Student: The target is the MmcQ/YjbR family DNA-binding protein from Stomatobaculum longum: MTRQELFVLAQQKYGTAPEYPWQDDNAVLRRKDNEKWYAVVLKVAASKLGLTETGEIELLNVKCDPVLLASLRTQAGYFPAYHMNKEKWLSVCLGAPALDAAIADLLALSYELTGPKKRG

The starting binder is a nanobody: QVQLVESGGGLVQPGRSLRLSCAASGYSIRIIDMAWYRQAPGKQRELVASIDPRGGTNYADSVKGRFTISRDNGKNTVYLQMNSLKPEDTAVYYCNVADTEYWGQGTQVTVSS

The two are predicted to dock like this:
């Protein structure tokens, strides 16, 4: 899934467009109702992720529950969150079609987890 | 590079006021929650106040009615107005971009007679 495909999916499902608070290509998707961030797309040098390849990799940061986060962050294509709170967020590589279904599911989970709190 | 620089700390007597500032650079604060945390010696860092992009605020019970968080998006700066200071408020105060690893270096607030 590419960054462009991700933004199309987010627009279709949630009606949101990317915003750019770093004044570069790094992007944020936030909910319209409460303005909470549910996705962050970052370009990261591969070397900063401990990889031997050169150049930049695009990462999607999503909010994730603790059990799933702990299970995934050691698997291929997943990393401890880059720049986001590593106890609540997970990084997943963009650009690999094999991860498309997982990315769609993780995006939906992050959107759900960032929803408005229930008022008692 | 994202930098958060706190200022405005100092030594004050109980009952006095201080205003802390957190100036952000390399990052627009307009679309994210901003927060103040504090850490007293020998204690864990605790949330003091937060402010969302719409100006909605949340406070720790220990500071409600005495502290006010505010933001000035035009100056890319967040403030903490601290009134009626108590010795229990003594701590290093840190600014944070919520849910991120972006932290300031902290500013010391000491309240003693």
């Amino acid at each position: 899934m590419t960054r462009q495909e991700l933004f199309v999916l987010a627009q279709q499902k949630y009606g949101t467009a990317p915003e750019y608070p770093w004044q570069d290509d790094n992007a944020v998707l936030r909910r319209k109702d409460n303005e909470k961030w549910y996705a962050v797309v970052l370009k990261v040098a591969a070397s900063k992720l401990g990889l031997t390849e050169t150049g930049e990799i695009e990462l999607l940061n999503v909010k994730c529950d603790p059990v799933l986060l702990a299970s995934l962050r050691t698997q291929a294509g997943y990393f401890p969150a880059y720049h986001m709170n590593k106890e609540k967020w997970l990084s997943v590589c963009l650009g690999a079609p094999a991860l498309d279904a997982a990315i769609a599911d993780l995006l939906a989970l992050s959107y759900e987890l960032t929803g408005p709190k229930k008022r008692g | 590079q994202v930098q958060l620089v706190e200022s405005g700390g100092g030594l004050v007597q109980p009952g006095r006021s201080l205003r802390l500032s957190c100036a952000a650079s390399g990052y627009s604060i307009r679309i994210i929650d901003m927060a103040w945390y504090r850490q007293a010696p020998g204690k864990q860092r605790e949330l003091v106040a937060s402010i969302d992009p719409r100006g909605g605020t949340n406070y720790a019970d220990s500071v409600k009615g005495r502290f006010t968080i505010s933001r000035d998006n035009g100056k890319n700066t967040v403030y903490l107005q601290m009134n009626s200071l108590k010795p229990e408020d003594t701590a290093v105060y840190y600014c944070n971009v919520a849910d991120t690893e972006y932290w300031g270096q902290g500013t010391q607030v000491t309240v003693s007679s």

How does it sit, with each chain numbered sequentially?

Tutor: All structures and binding effects here come from computation, not measurement. In CDR1, Tyr27 and Ile31 lie against the target's Pro21 and Trp37, while Asp33 forms a salt bridge with target Lys36. In CDR2, Arg54 pairs with target Glu35. CDR3 runs along the target's His83 to Lys86 loop, making backbone hydrogen bonds. Each round edits the best design so far, called the parent.

Student: Could p.Tyr102Thr boost the binder's affinity?

Tutor: No, predicted binding falls sharply. Binder Tyr102 hydrogen-bonds to target Trp22 and rests against both it and His83. The variant has no reliable pose, perhaps because threonine is too short to replace that ring.

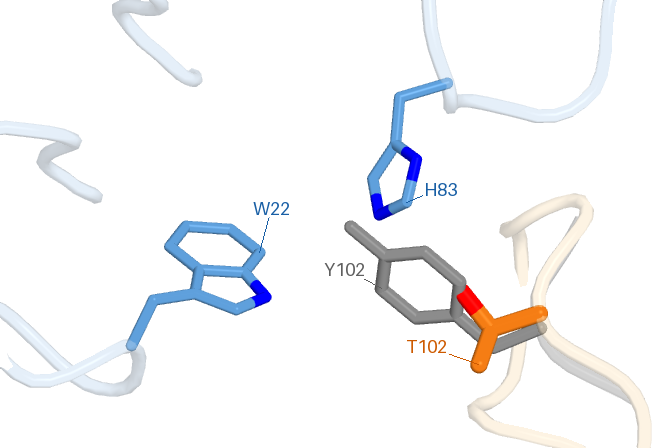
The p.Tyr102Thr edit, with the old side chain gray, the new one orange, and target Trp22 and His83 blue. Each close-up shows one of several predicted models, with close polar atoms joined by dashes; the text goes by what most predictions agree on, which may be fewer bonds.

Student: What happens to binding with p.Asp33His?

Tutor: It is predicted to drop steeply. Histidine removes the negative charge facing target Lys36, which may explain why the binder can no longer be placed confidently.

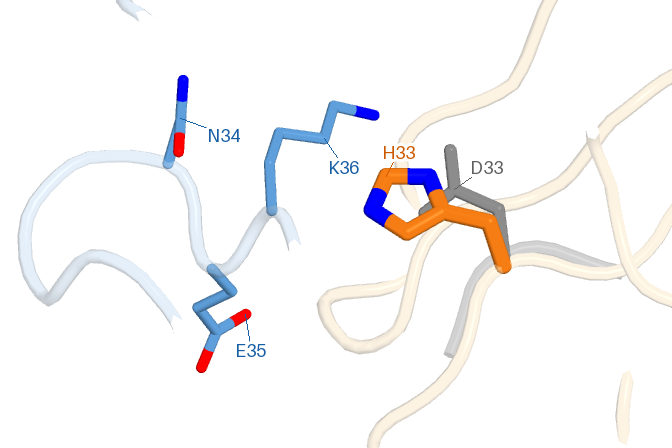
The p.Asp33His variant laid onto the parent's pose, by target Asn34, Glu35 and Lys36.

Student: If we swap in p.Asp99Thr, does the binder hold on differently?

Tutor: Yes, it is expected to lose much of its hold. Binder Asp99 forms salt bridges with target Lys63 and Lys88, and a backbone hydrogen bond with Asn85. Neutral threonine cannot supply those bridges, and the pose becomes uncertain.

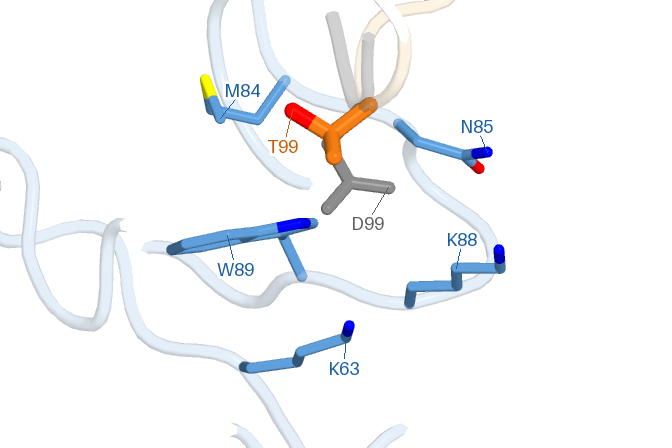
The p.Asp99Thr variant laid onto the parent's pose, by target Lys63, Asn85 and Lys88.

Student: Could p.Pro53Asn strengthen binding?

Tutor: No, modelled binding weakens, with no dependable pose. Binder Pro53 only grazes target Arg30 and Glu35, so its contacts don't explain the loss.

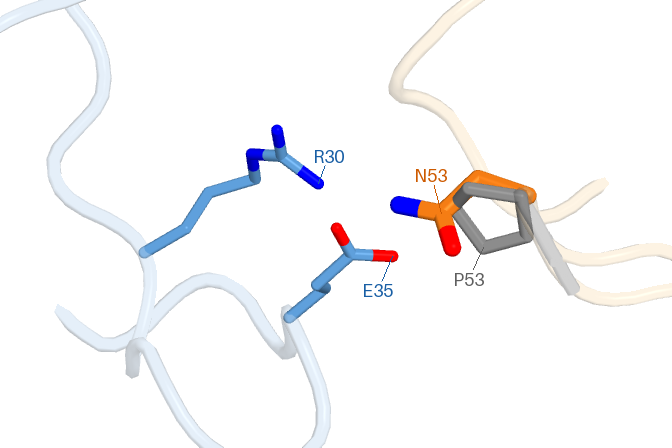
The p.Pro53Asn edit beside target Arg30 and Glu35.

Student: What does p.Tyr102Trp do to binding?

Tutor: It goes down in the prediction. Tryptophan is aromatic like tyrosine, but may be too bulky beside target Trp22 and His83. There is no trustworthy pose to confirm that.

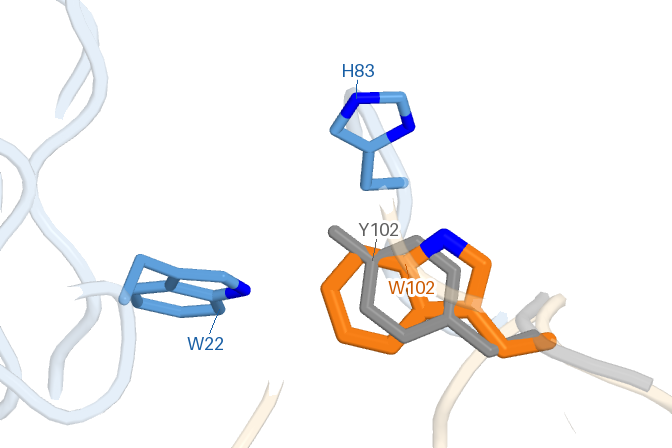
The p.Tyr102Trp edit beside target Trp22 and His83.

Student: Does p.Glu101Ser + p.Tyr102Ile change the binder's hold?

Tutor: Yes, its predicted hold is far weaker. The binder gives up both the charge that pairs with target Lys86 and the ring against target Trp22 and His83. No clear pose emerges, and either edit could be responsible.

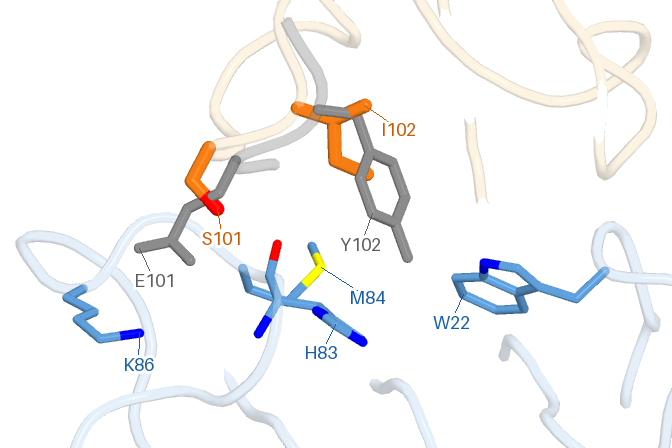
The p.Glu101Ser + p.Tyr102Ile variant laid onto the parent's pose, by target Trp22, His83 and Lys86.

Student: Could p.Asp33Thr + p.Pro53Thr raise affinity?

Tutor: No, computed affinity falls greatly, and the placement is unreliable. Losing the salt bridge to target Lys36 would fit the p.Asp33His result, though this round cannot separate the edits.

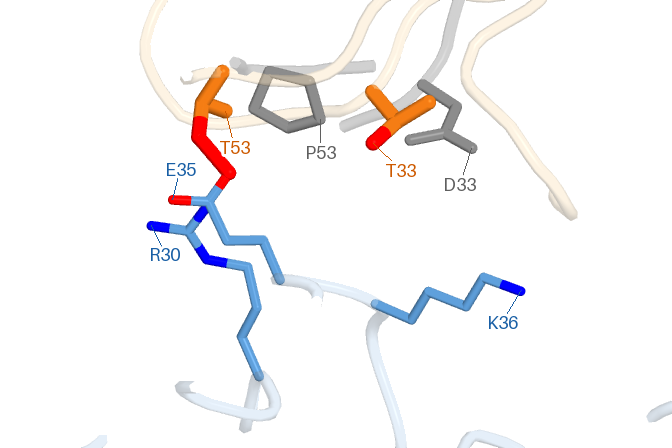
The p.Asp33Thr + p.Pro53Thr edits near target Arg30, Glu35 and Lys36.

Student: What happens with p.Tyr27Ile?

Tutor: Predicted binding rises greatly, and this becomes the parent. Isoleucine keeps tyrosine's contacts with target Pro21 and Trp22 but leaves Trp37. Elsewhere, binder Glu101 gains packing against target Lys86, while binder Asp99 loses its bridge to target Lys88. A compact hydrophobic side chain may fit the proline and tryptophan surface better.

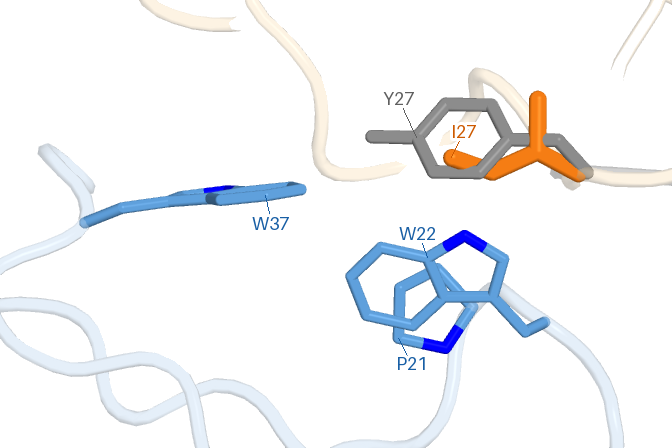
The p.Tyr27Ile edit beside target Pro21, Trp22 and Trp37.

Student: If we swap in p.Pro53Thr + p.Tyr102Phe, does the hold change?

Tutor: Yes, the binder is predicted to hold better, and both edits carry forward. Its Thr53 gains a hydrogen bond to target Glu35. Its Phe102, lacking the hydroxyl, loses the hydrogen bond and packing with target Trp22 but stays against His83. Neither edit can be credited alone.

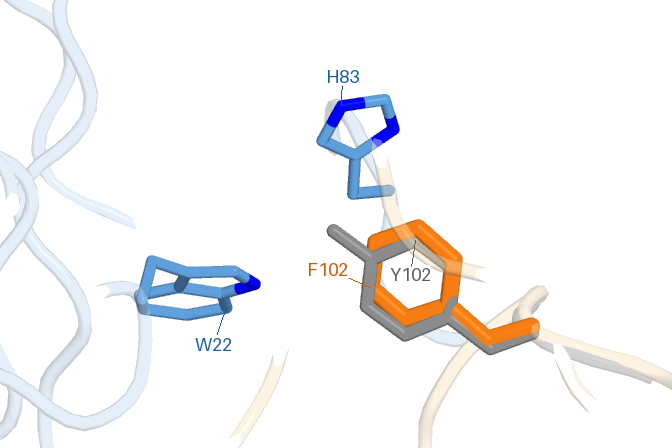
The p.Tyr102Phe edit beside target Trp22 and His83.

Student: Could p.Glu101Trp improve binding?

Tutor: No, modelled binding drops sharply. Tryptophan still touches target His83 and Met84, and hydrogen-bonds to His83, but the backbone pairing with His83 and the salt bridge to Lys86 disappear. Those losses seem to outweigh binder Asp99 regaining its bridge to target Lys88.

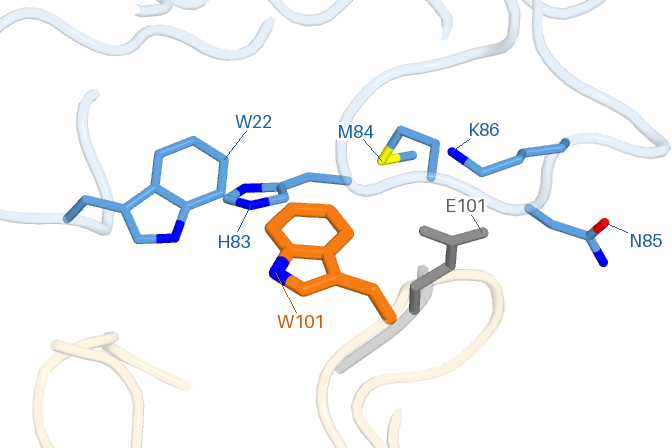
The p.Glu101Trp edit near target His83, Met84 and Lys86.

Student: What happens to binding with p.Thr53Gly?

Tutor: It is expected to fall a long way. Glycine loses the hydrogen bond to target Glu35 and hardly reaches that residue. This suggests the bond matters, although glycine may also loosen CDR2.

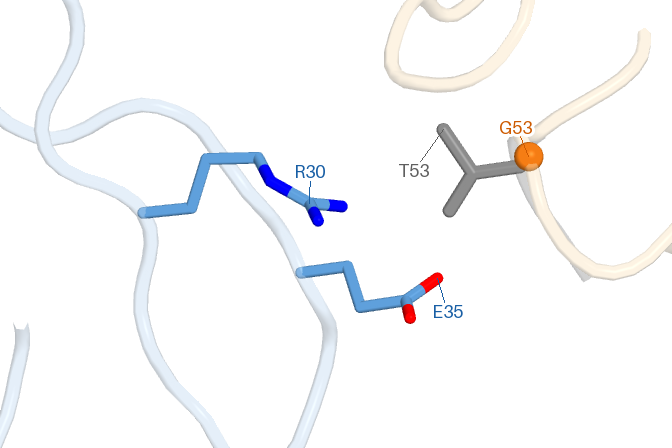
The p.Thr53Gly edit beside target Arg30 and Glu35.

Student: Does p.Ile32Ser alter the binder's grip?

Tutor: Yes, the predicted grip improves, giving a new parent. Isoleucine lies against target Trp37, whereas serine only brushes it. However, binder Ile31, Asp99 and Phe102 gain contacts with target Val28, Trp89 and Trp22, respectively. The smaller side chain may let the surrounding interface settle closer.

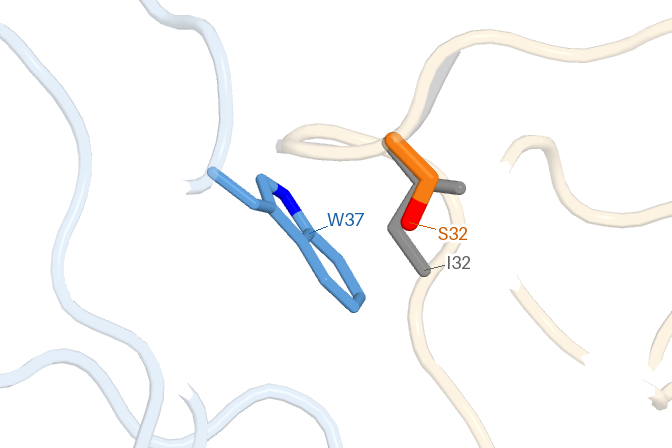
The p.Ile32Ser edit beside target Trp37.

Student: Could p.Ser32Tyr boost affinity?

Tutor: No, predicted affinity plunges, with no convincing pose. A large ring probably crowds target Trp37 where serine leaves room.

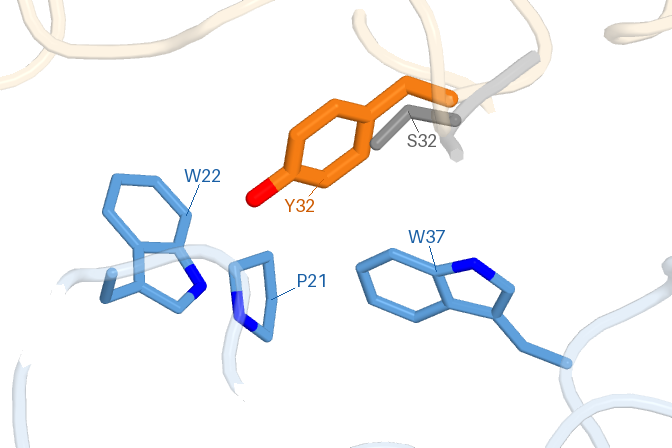
The p.Ser32Tyr edit near target Pro21, Trp22 and Trp37.

Student: How does binding respond to p.Glu101Val?

Tutor: It is predicted to go down. Valine keeps the backbone bond and packing with target His83, but loses contact with Met84 and Lys86, including the salt bridge. Binder Arg54 picks up target Asn34. The surviving backbone bond may be why valine costs less than tryptophan.

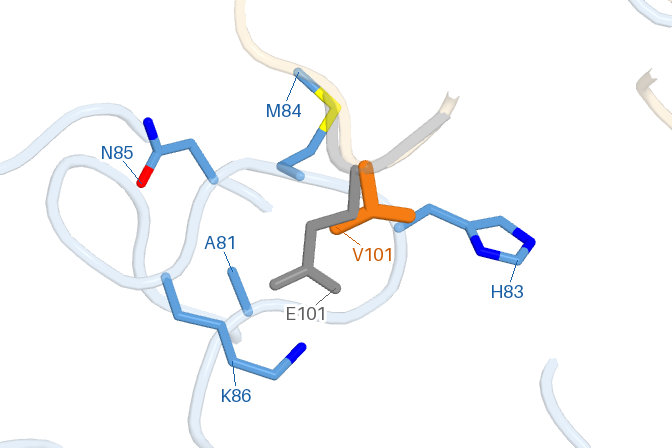
The p.Glu101Val edit near target His83, Met84 and Lys86.

Student: If we swap in p.Ile31Leu, is the hold any different?

Tutor: Not really; it is modelled as about the same, so the parent stays. Leucine keeps the contacts with target Glu19, Pro21 and Arg30, and its backbone still hydrogen-bonds to Trp37. It loses packing against target Val28 and Trp37, perhaps offset by binder Ser32 settling onto Trp37.

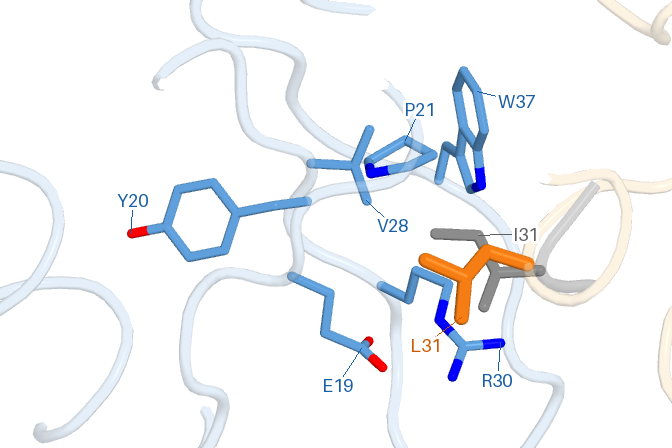
The p.Ile31Leu edit among target Glu19, Pro21, Val28, Arg30 and Trp37.

Student: Could p.Ser28Met + p.Thr53Arg tighten binding?

Tutor: No, computed binding is much weaker. Binder Met28 keeps the backbone bond to target Pro21 and adds packing there. Binder Arg53 forms a salt bridge with target Glu35 but brings positive charge close to target Arg30. Binder Ile31 also loses target Val28, and binder Arg54 loses its bond to the backbone of target Lys32. Repulsion is a plausible cause, but the edits are not tested separately.

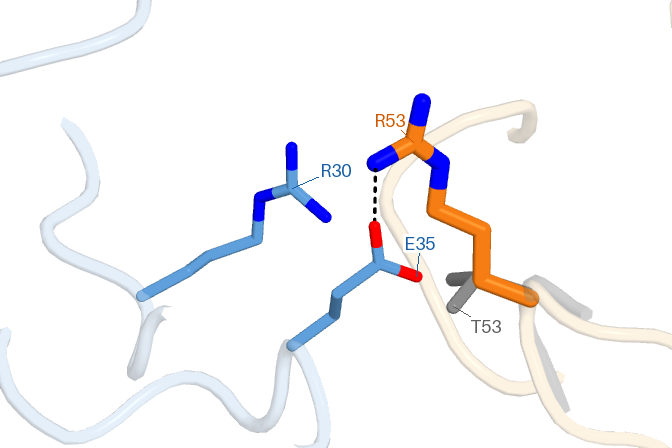
The p.Thr53Arg edit beside target Arg30 and Glu35.

Student: What happens with p.Thr100Val?

Tutor: Predicted binding falls steeply. Valine replaces a hydroxyl with a methyl and touches target His83 as well as Met84. Binder Ala98 and Asp99 gain contacts with target Trp37 and Asn85, but binder Asp99, Glu101 and Phe102 lose packing against target Trp89, His83 and Trp22, respectively. CDR3 appears to shift into a poorer fit.

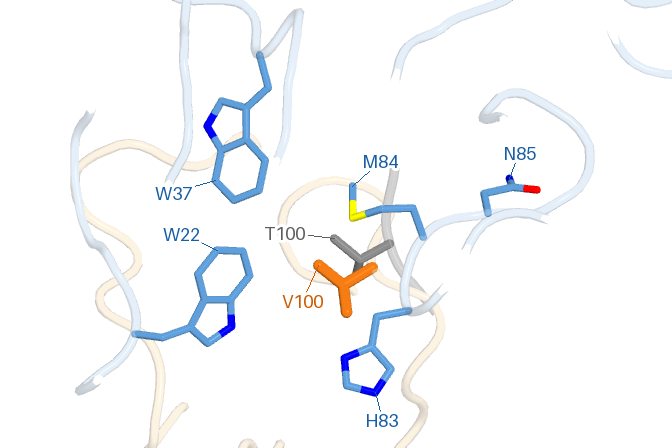
The p.Thr100Val edit near target Trp22, Trp37, His83, Met84 and Asn85.

Student: Does p.Ile31Leu + p.Ser32Val change the grip?

Tutor: Yes, it is expected to loosen. Binder Val32 rests on target Trp37, while binder Leu31 loses packing against target Val28, Arg30 and Trp37. CDR3 also loses its contacts with target Trp89 and Trp22. Since leucine alone is roughly neutral, valine's extra bulk is the likelier cause, at least in this pairing.

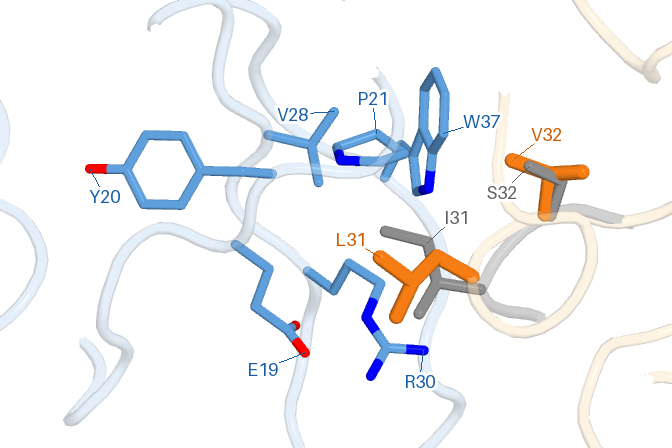
The p.Ile31Leu + p.Ser32Val edits near target Pro21, Val28, Arg30 and Trp37.

Student: Could p.Gly26Tyr increase affinity?

Tutor: No, predicted binding stays about level, and the parent is kept. Like glycine, tyrosine only skims target Trp22. A salt bridge appears between binder Arg30 and target Glu19, without evident benefit.

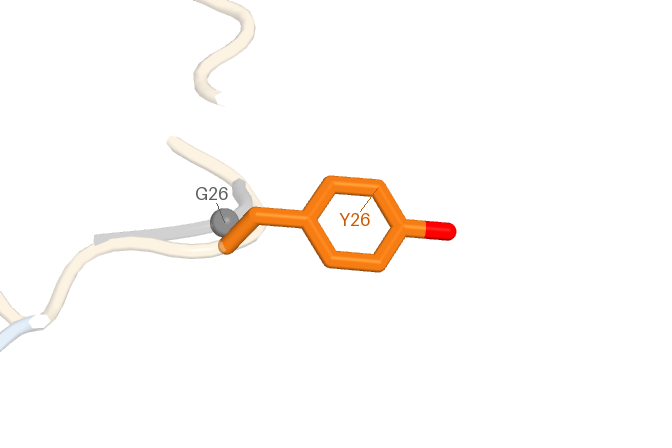
The p.Gly26Tyr edit, with no target residue close enough to be drawn.

Student: Which design is best overall?

Tutor: The one carrying p.Tyr27Ile + p.Ile32Ser + p.Pro53Thr + p.Tyr102Phe. It has a confidently modelled interface and is predicted to bind far better than the start. Its sequence is: QVQLVESGGGLVQPGRSLRLSCAASGISIRISDMAWYRQAPGKQRELVASIDTRGGTNYADSVKGRFTISRDNGKNTVYLQMNSLKPEDTAVYYCNVADTEFWGQGTQVTVSS

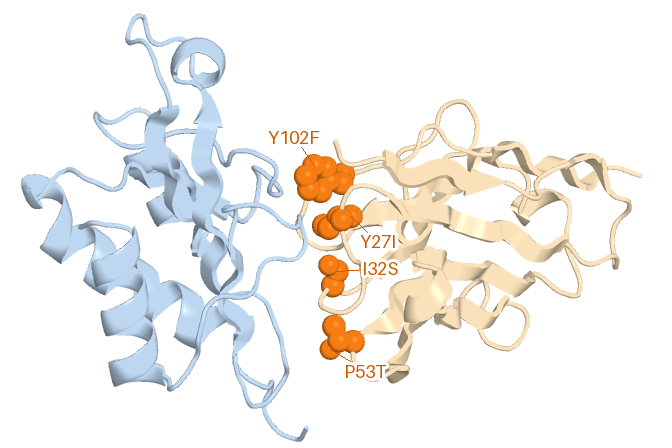
The whole final complex, with the target pale blue, the binder pale orange, and side chains that differ from the start as orange spheres.

Student: So what does this target want from a binder?

Tutor: In CDR1, the predictions favor a compact hydrophobic residue at 27 against target Pro21 and Trp22, isoleucine or leucine at 31, and a small residue at 32 beside target Trp37. They also favor matched polar partners: binder Asp33 with target Lys36, binder Thr53 and Arg54 with target Glu35, and binder Glu101 with target Lys86.

In CDR3, they favor keeping the backbone bonds to target His83 and Asn85, with threonine at 100 and phenylalanine or tyrosine at 102. Aspartate is preferred to threonine at 99, although its starting salt bridges are absent from the final model.

The predictions argue against removing those binder acids, adding bulk at 32, or putting glycine at 53, and possibly against a positive charge there, next to target Arg30. An added contact is no guarantee of better predicted binding, especially when neighboring residues lose theirs.